# Editing a minibinder against a Bacteroidota acyl carrier protein

The starting design is a 74-residue helical minibinder that sits on its target, an acyl carrier protein from Bacteroidota, mainly through its fourth helix. Nothing here is measured; every structure and outcome is a computed prediction.

Target sequence: MEMQDFIEKFAFQLEDQNIEINAETNYVQSEFWDSLTAMVVKVMIEDEYGFDIPIDKLNGFISIESLFNYIEENKK

Starting design: SIRELVEKLAANKMDQEDEKELIEIKQDLEGVDELIDIVDEILEEEGDEMSSREIRRLYRFREVLIIYKRRASQ

The two are predicted to dock like this:
């Protein structure tokens, strides 16, 4: 799994497709991050990578890269 | 109220206490079913007065709730 592919899938879940994100984006602190967006991203991660991430955990990462690395370390 | 909570979610106006309440409701299937019913009621009763963004957010929320319900049945 490539980080750029994950970033693209993450961006696809966002309500506004014009928002630019990258590996360094602190998505938790962003204006687009809310309860609905977190639920949608959680479902995407489970569907695409087979990894069930708790919402509390998803809300704790400092960047998209850190989330990606966590998924890679914990998926099977 | 649960209806008020769903209206806030659609308008992106939920605060931290609202988020905690939603988490508690989603912990069981009866809560998830009630949320789905309330989404349908709001769309039927207030849909003409809602923005396109709010309507899309409610449909997206409904879709996620169905997935939650399906997974809780495992």
């Amino acid at each position: 799994m490539e980080m750029q592919d994950f970033i693209e899938k993450f961006a696809f879940q966002l309500e506004d497709q014009n928002i630019e994100i990258n590996a360094e984006t602190n998505y938790v602190q962003s204006e687009f991050w809310d309860s609905l967006t977190a639920m949608v991203v959680k479902v995407m991660i489970e569907d695409e990578y087979g990894f069930d991430i708790p919402i509390d955990k998803l809300n704790g990462f400092i960047s998209i890269e850190s989330l990606f690395n966590y998924i890679e370390e914990n998926k099977k | 109220s649960i209806r008020e909570l769903v209206e806030k979610l659609a308008a992106n106006k939920m605060d931290q206490e609202d988020e905690k309440e939603l988490i508690e409701i989603k912990q069981d299937l009866e809560g998830v079913d009630e949320l789905i019913d309330i989404v349908d009621e709001i769309l039927e009763e207030e849909g003409d007065e809602m923005s396109s963004r709010e309507i899309r957010r409610l449909y997206r929320f409904r879709e996620v709730l169905i997935i939650y319900k399906r997974r809780a049945s495992q």

Along binder helix 4, Arg60, Phe61, Val64, Ile67 and Tyr68 cover a hydrophobic patch formed by target Leu36, Met39, Val40 and Val43. Binder Arg53, Arg57 and Arg71 pair with acidic residues on either side, while helices 1 and 2 and the loop between them add further contacts.

Each set of edits is made on the best design so far and compared with it. Residues belong to the binder unless introduced as the target's.

## Design 1

Q: Leu9, Arg60 and Tyr68 rest on target Leu36, Val40 and Met39, respectively. Would you expect Leu9Phe, Arg60Gln and Tyr68Met to help the binder engage?

A: No, they should greatly hinder engagement. No reliable bound structure emerges, so contacts cannot explain why.

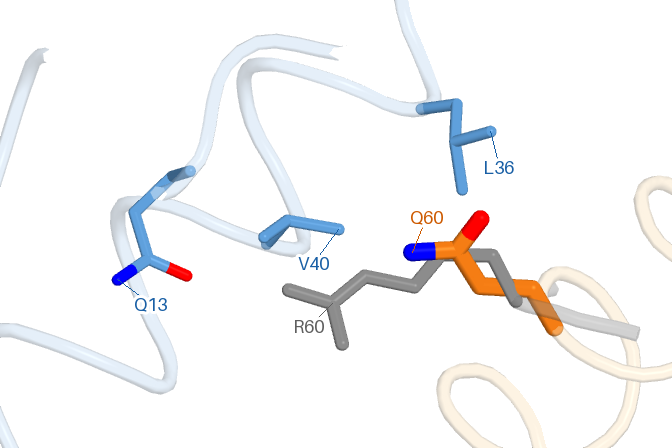
Arg60Gln near target Gln13, Leu36 and Val40, with the old side chain gray, the new one orange and target residues blue. In every panel, a dashed line is a polar contact in that particular model; the text counts only contacts that most of the models share.

## Design 2

Q: Glu19 touches target Ser35, Arg57 forms salt bridges with target Glu15 and Asp34, and Val64 meets target Met39 and Val40. Is the Glu19Lys, Arg57Lys, Val64Thr variant predicted to bind more strongly?

A: No, far more weakly, and its placement is uncertain. Threonine's hydroxyl may suit the hydrophobic patch poorly.

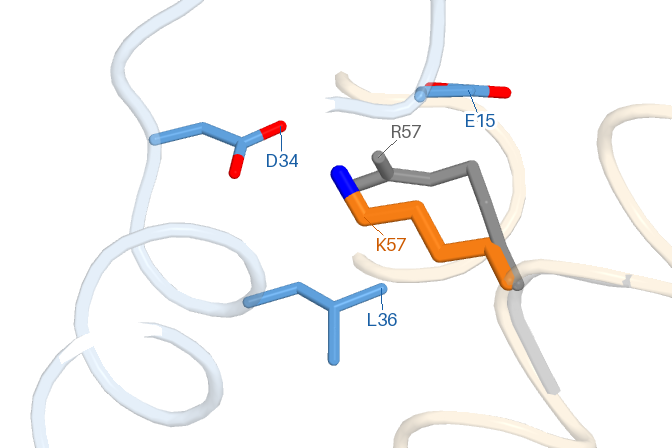
Arg57Lys, overlaid on the earlier pose, near target Glu15, Asp34 and Leu36.

## Design 3

Q: Asn12Gln, Glu19Lys and Val64Arg replace residues touching target Asp34, Ser35 and the Met39–Val40 pair, respectively. Pick the word for predicted binding: stronger or weaker?

A: Weaker, by a wide margin. There is no dependable pose, but burying a charge at position 64 is a plausible cost.

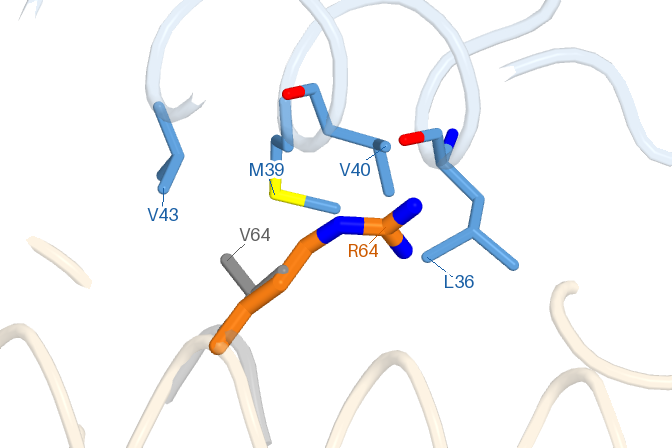
Val64Arg, overlaid on the earlier pose, near target Met39, Val40 and Val43.

## Design 4

Q: Asn12 and Arg57 both contact target Asp34, and Val64 lies on the hydrophobic patch. Could Asn12Met, Arg57Asn and Val64Glu weaken the modelled interaction?

A: Yes, severely, leaving no clear docking position. Asparagine cannot form salt bridges, and glutamate probably sits badly among nonpolar neighbours.

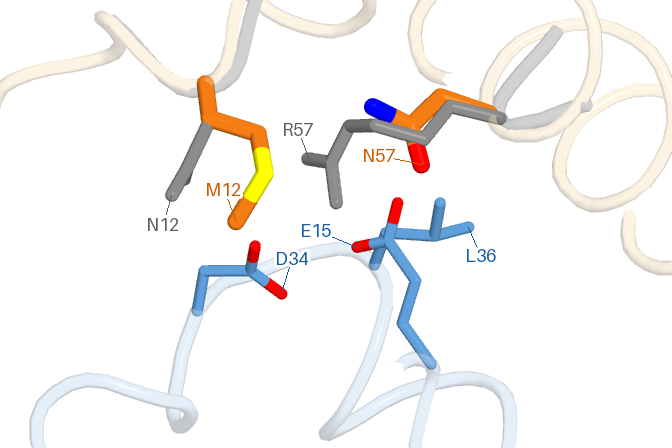
Asn12Met and Arg57Asn, overlaid on the earlier pose, near target Glu15 and Asp34.

## Design 5

Q: Leu9 and Arg57 lean on target Leu36, and Arg60 on target Val40. Does the Leu9Trp, Arg57Ala, Arg60Tyr variant retain less predicted affinity?

A: Yes, far less, with no trustworthy pose. Lost positive charges or added aromatic bulk could be responsible.

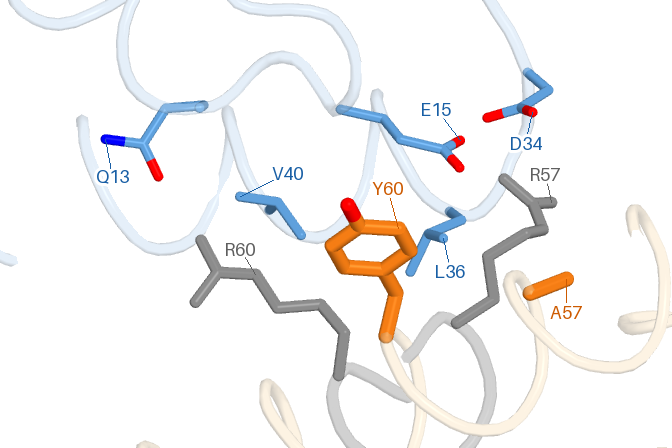
Arg60Tyr and Arg57Ala near target Glu15, Asp34, Leu36 and Val40.

## Design 6

Q: Asn12, Glu19 and Arg60 touch target Asp34, Ser35 and Val40, respectively. Do Asn12Gly, Glu19Ala and Arg60Lys make a weaker predicted binder?

A: No, a stronger one, and these edits are carried forward. Gly12 makes no lasting contact, Ala19 only grazes target Ser35, and Lys60 stays on target Val40. No new contact explains the gain; smaller residues may let the loop settle.

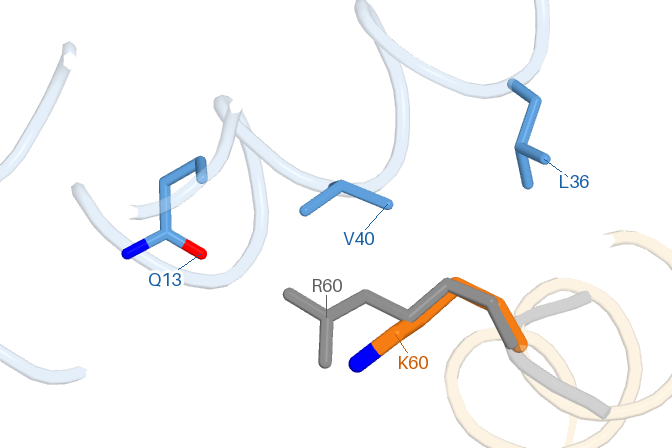
Arg60Lys near target Gln13, Leu36 and Val40.

## Design 7

Q: Leu9 and Phe61 rest on target Leu36, while Arg56 brushes target Glu15. Would you expect Leu9Ile, Arg56Phe and Phe61Tyr to help engagement?

A: No, they should hinder it badly. Ile9 and Tyr61 keep their partners and Phe56 lies against target Glu15, but Arg57 loses its salt bridge to target Asp34 and Lys26 leaves target Met39. These indirect losses may matter.

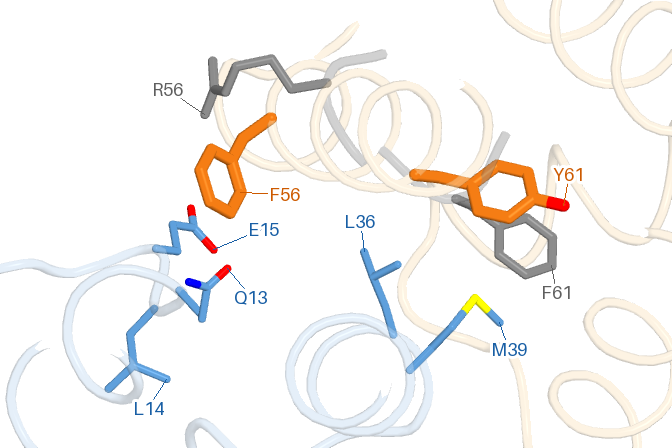
Phe61Tyr and Arg56Phe near target Glu15, Leu36 and Met39.

## Design 8

Q: Lys60 touches target Val40, Ile67 touches target Val43, and Arg71 pairs with target Glu46 and Asp47. Is the Lys60Arg, Ile67Leu, Arg71Asn variant a stronger predicted binder?

A: No, it should bind about as well, and it is not kept. Leu67 still covers target Val43. Hydrogen bonds from Asn71 to target Glu46 and from Arg60 to the backbone of target Gln13 may offset the lost salt bridges.

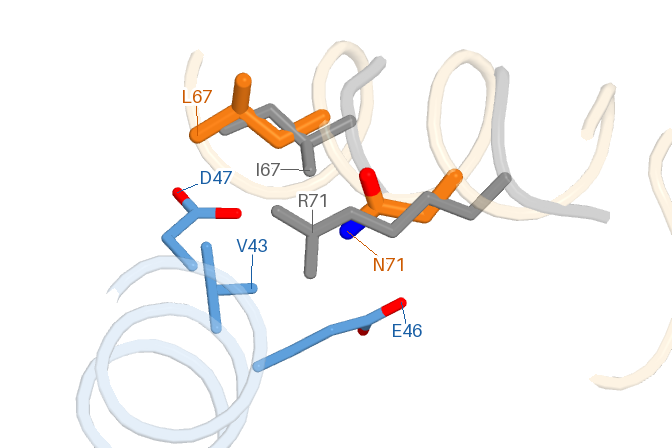
Arg71Asn and Ile67Leu near target Val43, Glu46 and Asp47.

## Design 9

Q: Met14 skims target Ser35, Gln16 has no stable partner, and Ile23 just reaches target Ile55. With Met14Ala, Gln16Glu and Ile23Leu, is predicted binding stronger or weaker?

A: Stronger, and all three are kept. Leu23 nestles against target Met39, Lys42 and Ile55, and the backbones of Ala14 and Asp15 hydrogen-bond to target Ser35. Glu16 hydrogen-bonds to target Asn59, though close to the like charge of target Asp56. The closer fit probably outweighs that repulsion.

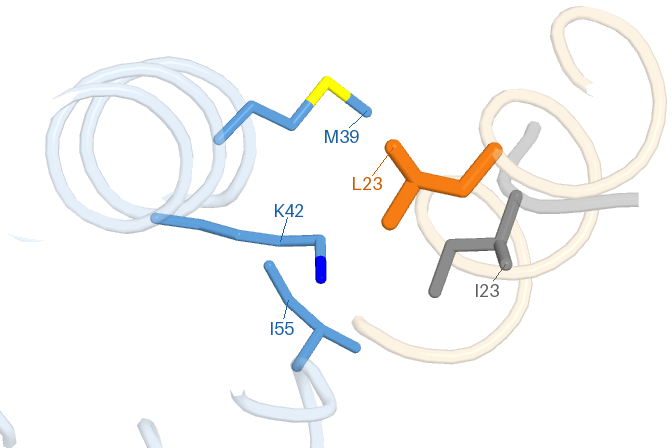
Ile23Leu near target Met39, Lys42 and Ile55, with the old binder overlaid on the new pose.

## Design 10

Q: Val64 now rests only on target Val40, while Gln27 and Ile66 make no regular target contact. Could Gln27Glu, Val64Ile and Ile66Met weaken the modelled interaction?

A: Unlikely; they are predicted to strengthen it, and are carried forward. Ile64 spans target Met39, Val40 and Val43, while Glu27 and Met66 stay off the interface. Isoleucine's extra carbon plausibly fills the patch better, though that edit is not tested alone.

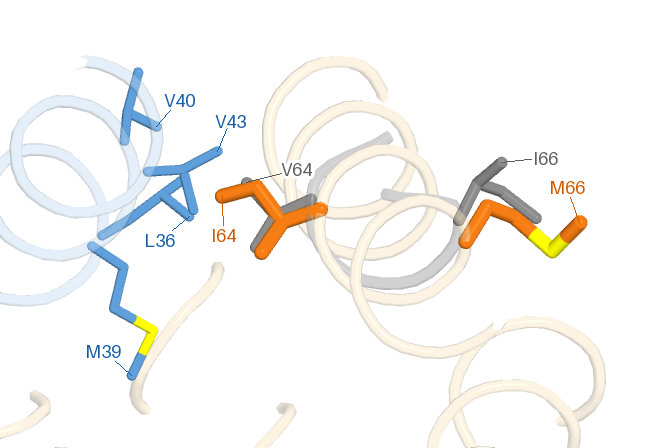
Val64Ile and Ile66Met, shown with target Met39, Val40 and Val43.

## Design 11

Q: Ala14's backbone bonds to target Ser35, Glu16 to target Asn59, and Arg57 pairs with target Glu15 and Asp34. Does the Ala14Ile, Glu16Arg, Arg57Glu variant retain less computed affinity?

A: Yes, much less, and it cannot be placed reliably. Glu57 likely repels the two acids that arginine attracts.

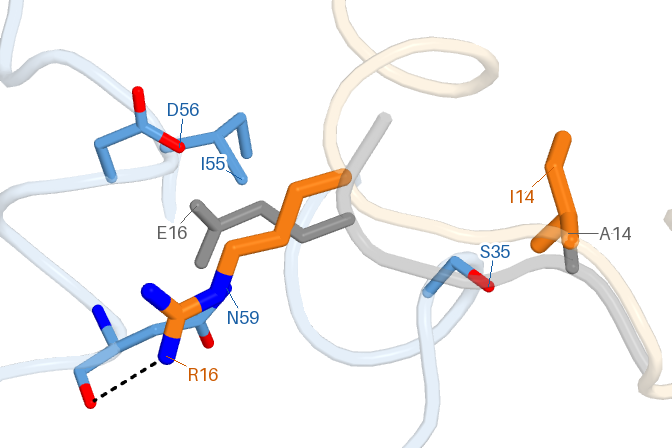
Glu16Arg and Ala14Ile near target Ser35, Asp56 and Asn59.

## Design 12

Q: Asp15Thr, Glu16Lys and Arg57Asn alter the partners of target Ser35, Asn59 and the Glu15–Asp34 pair, respectively. Do they make a weaker predicted binder?

A: Yes, far weaker. Thr15 keeps the backbone hydrogen bond, but Lys16 merely touches target Asn59 and Asn57 forms neither salt bridge. A new bridge from Arg56 to target Glu15 apparently cannot compensate.

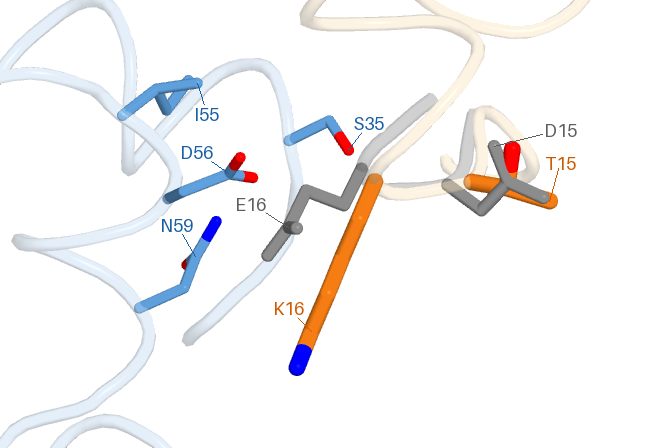
Glu16Lys and Asp15Thr near target Ser35, Asp56 and Asn59.

## Design 13

Q: Loop residues Lys13 and Met50, like Glu49 in helix 3, have no lasting target contact. Would you expect Lys13Glu, Glu49Ser and Met50Leu to help engagement?

A: No, predicted engagement is about the same, probably because the replacements also stay clear of the target. They are not kept.

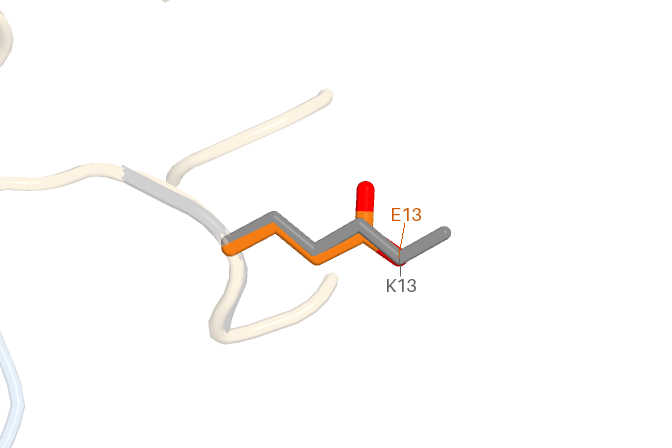
Lys13Glu, with no target residue close enough to draw.

## Design 14

Q: Leu9, Leu23 and Ile64 all press on target Met39 and its neighbours. Is the Leu9Ala, Leu23Lys, Ile64Val variant expected to bind more strongly?

A: No, far more weakly. Ala9 hardly reaches the target, Lys23 loses contact, and Val64 holds only target Val40. Reduced hydrophobic packing is a likely cause, along with lost hydrogen bonds from Asp15 and Glu16.

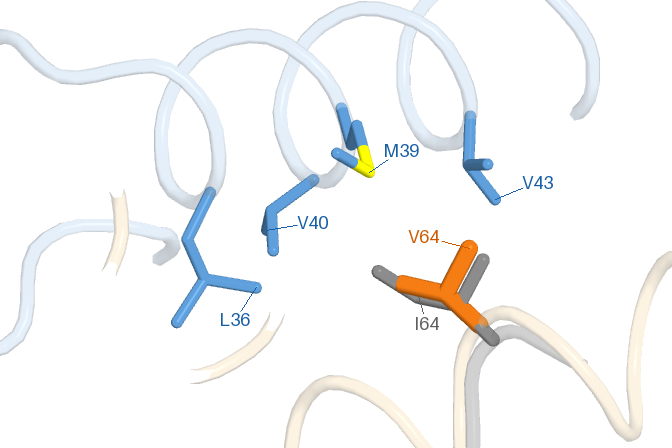
Ile64Val near target Met39, Val40 and Val43.

## Design 15

Q: Glu16 bonds to target Asn59, Lys20 forms a salt bridge with target Asp56, and Ile67 covers target Val43. Pick the word for modelled binding after Glu16Asp, Lys20Glu and Ile67Ala: stronger or weaker?

A: Much weaker. The shorter Asp16 scarcely reaches target Asn59, while Glu20 and Ala67 lose their contacts. Glu20 may also repel target Asp56.

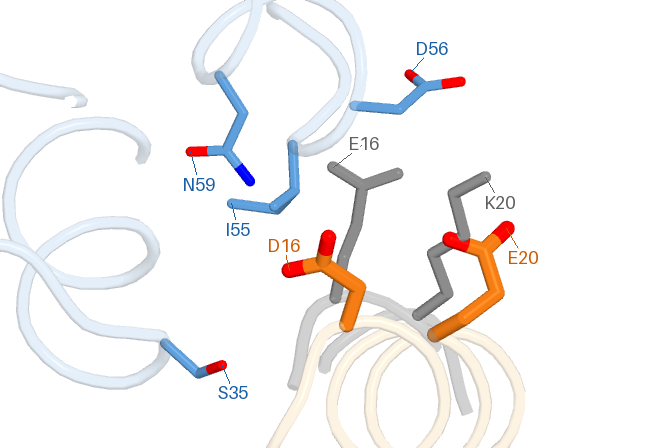
Glu16Asp and Lys20Glu near target Ile55, Asp56 and Asn59.

## Design 16

Q: Ala14 bonds to target Ser35, Arg57 bridges target Glu15 and Asp34, and Phe61 covers target Leu36 and Met39. Could Ala14Phe, Arg57Lys and Phe61Tyr weaken the predicted interaction?

A: Yes, greatly. Phe14 adds packing against target Ser35 and Met39, but Leu9 withdraws from both, perhaps crowded out. Lys57 bridges only to target Asp34, and Tyr61 loses target Leu36.

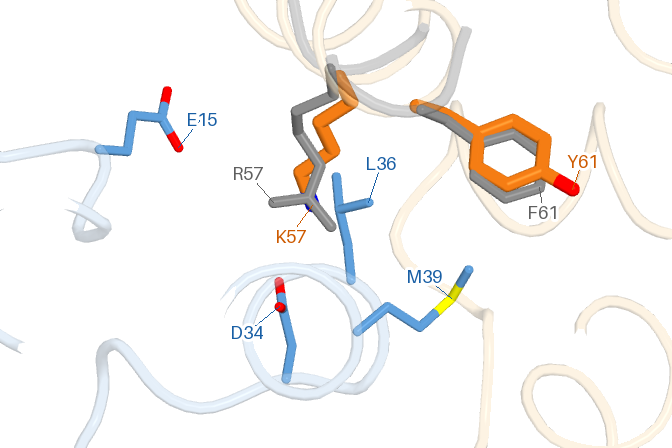
Arg57Lys and Phe61Tyr near target Glu15, Asp34, Leu36 and Met39.

## Design 17

Q: Leu9 lies against target Ser35, Leu36 and Met39, Asp15's backbone bonds to target Ser35, and Arg57 holds its two salt bridges. Does the Leu9Phe, Asp15Gln, Arg57Val variant retain less predicted affinity?

A: Yes, far less, with no convincing bound arrangement. Valine cannot pair with acids, and phenylalanine may be too bulky at position 9.

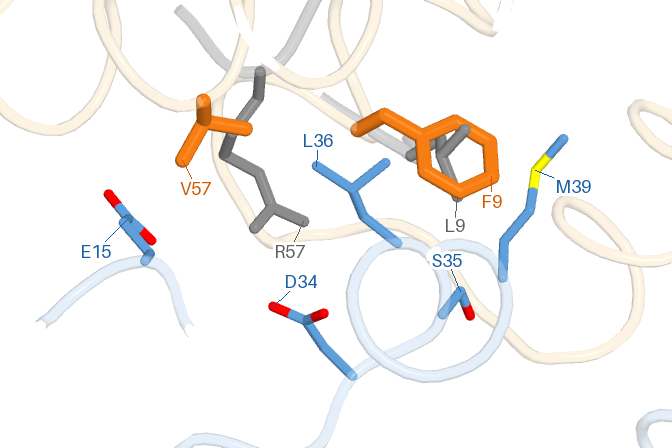
Leu9Phe and Arg57Val near target Glu15, Asp34, Leu36 and Met39.

## What this target wants

Design 10 is the best overall, with a confidently modelled interface and far better predicted binding than the start. It combines the edits of designs 6, 9 and 10.

Final sequence: SIRELVEKLAAGKADEEDAKELLEIKEDLEGVDELIDIVDEILEEEGDEMSSREIRRLYKFREILMIYKRRASQ

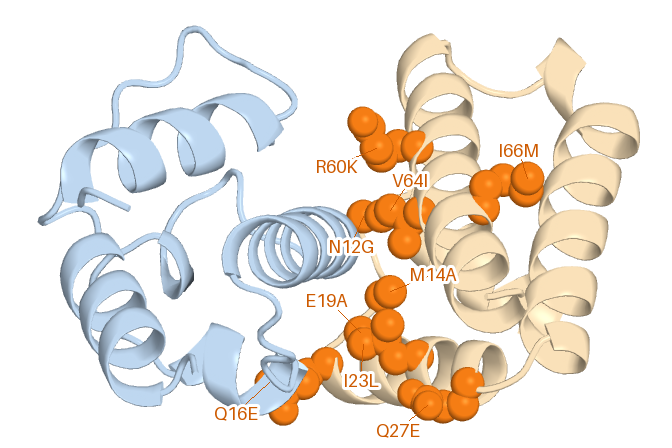
The final complex, with the target pale blue, the binder pale orange and side chains that differ from the start as orange spheres.

The predictions favor a closely fitted hydrophobic centre, with Leu9, Leu23, Phe61, Ile64 and Ile67 covering target Leu36, Met39, Val40, Val43 and Ile55. Around it, they favor matched polar partners: Arg57 between target Glu15 and Asp34, Lys20 beside target Asp56, and Glu16 reaching target Asn59. A loop with small residues at positions 12 and 14 offers its backbone to target Ser35. Arg71's salt bridges appear replaceable, and position 60 accepts lysine or arginine.

Since edits always come in groups, individual effects remain inferences. Still, the predictions argue against replacing Arg57 or Leu9, adding a hydroxyl to Phe61, reversing the charge at 16 or 20, trimming the hydrophobic centre, or placing a polar or charged side chain at 64.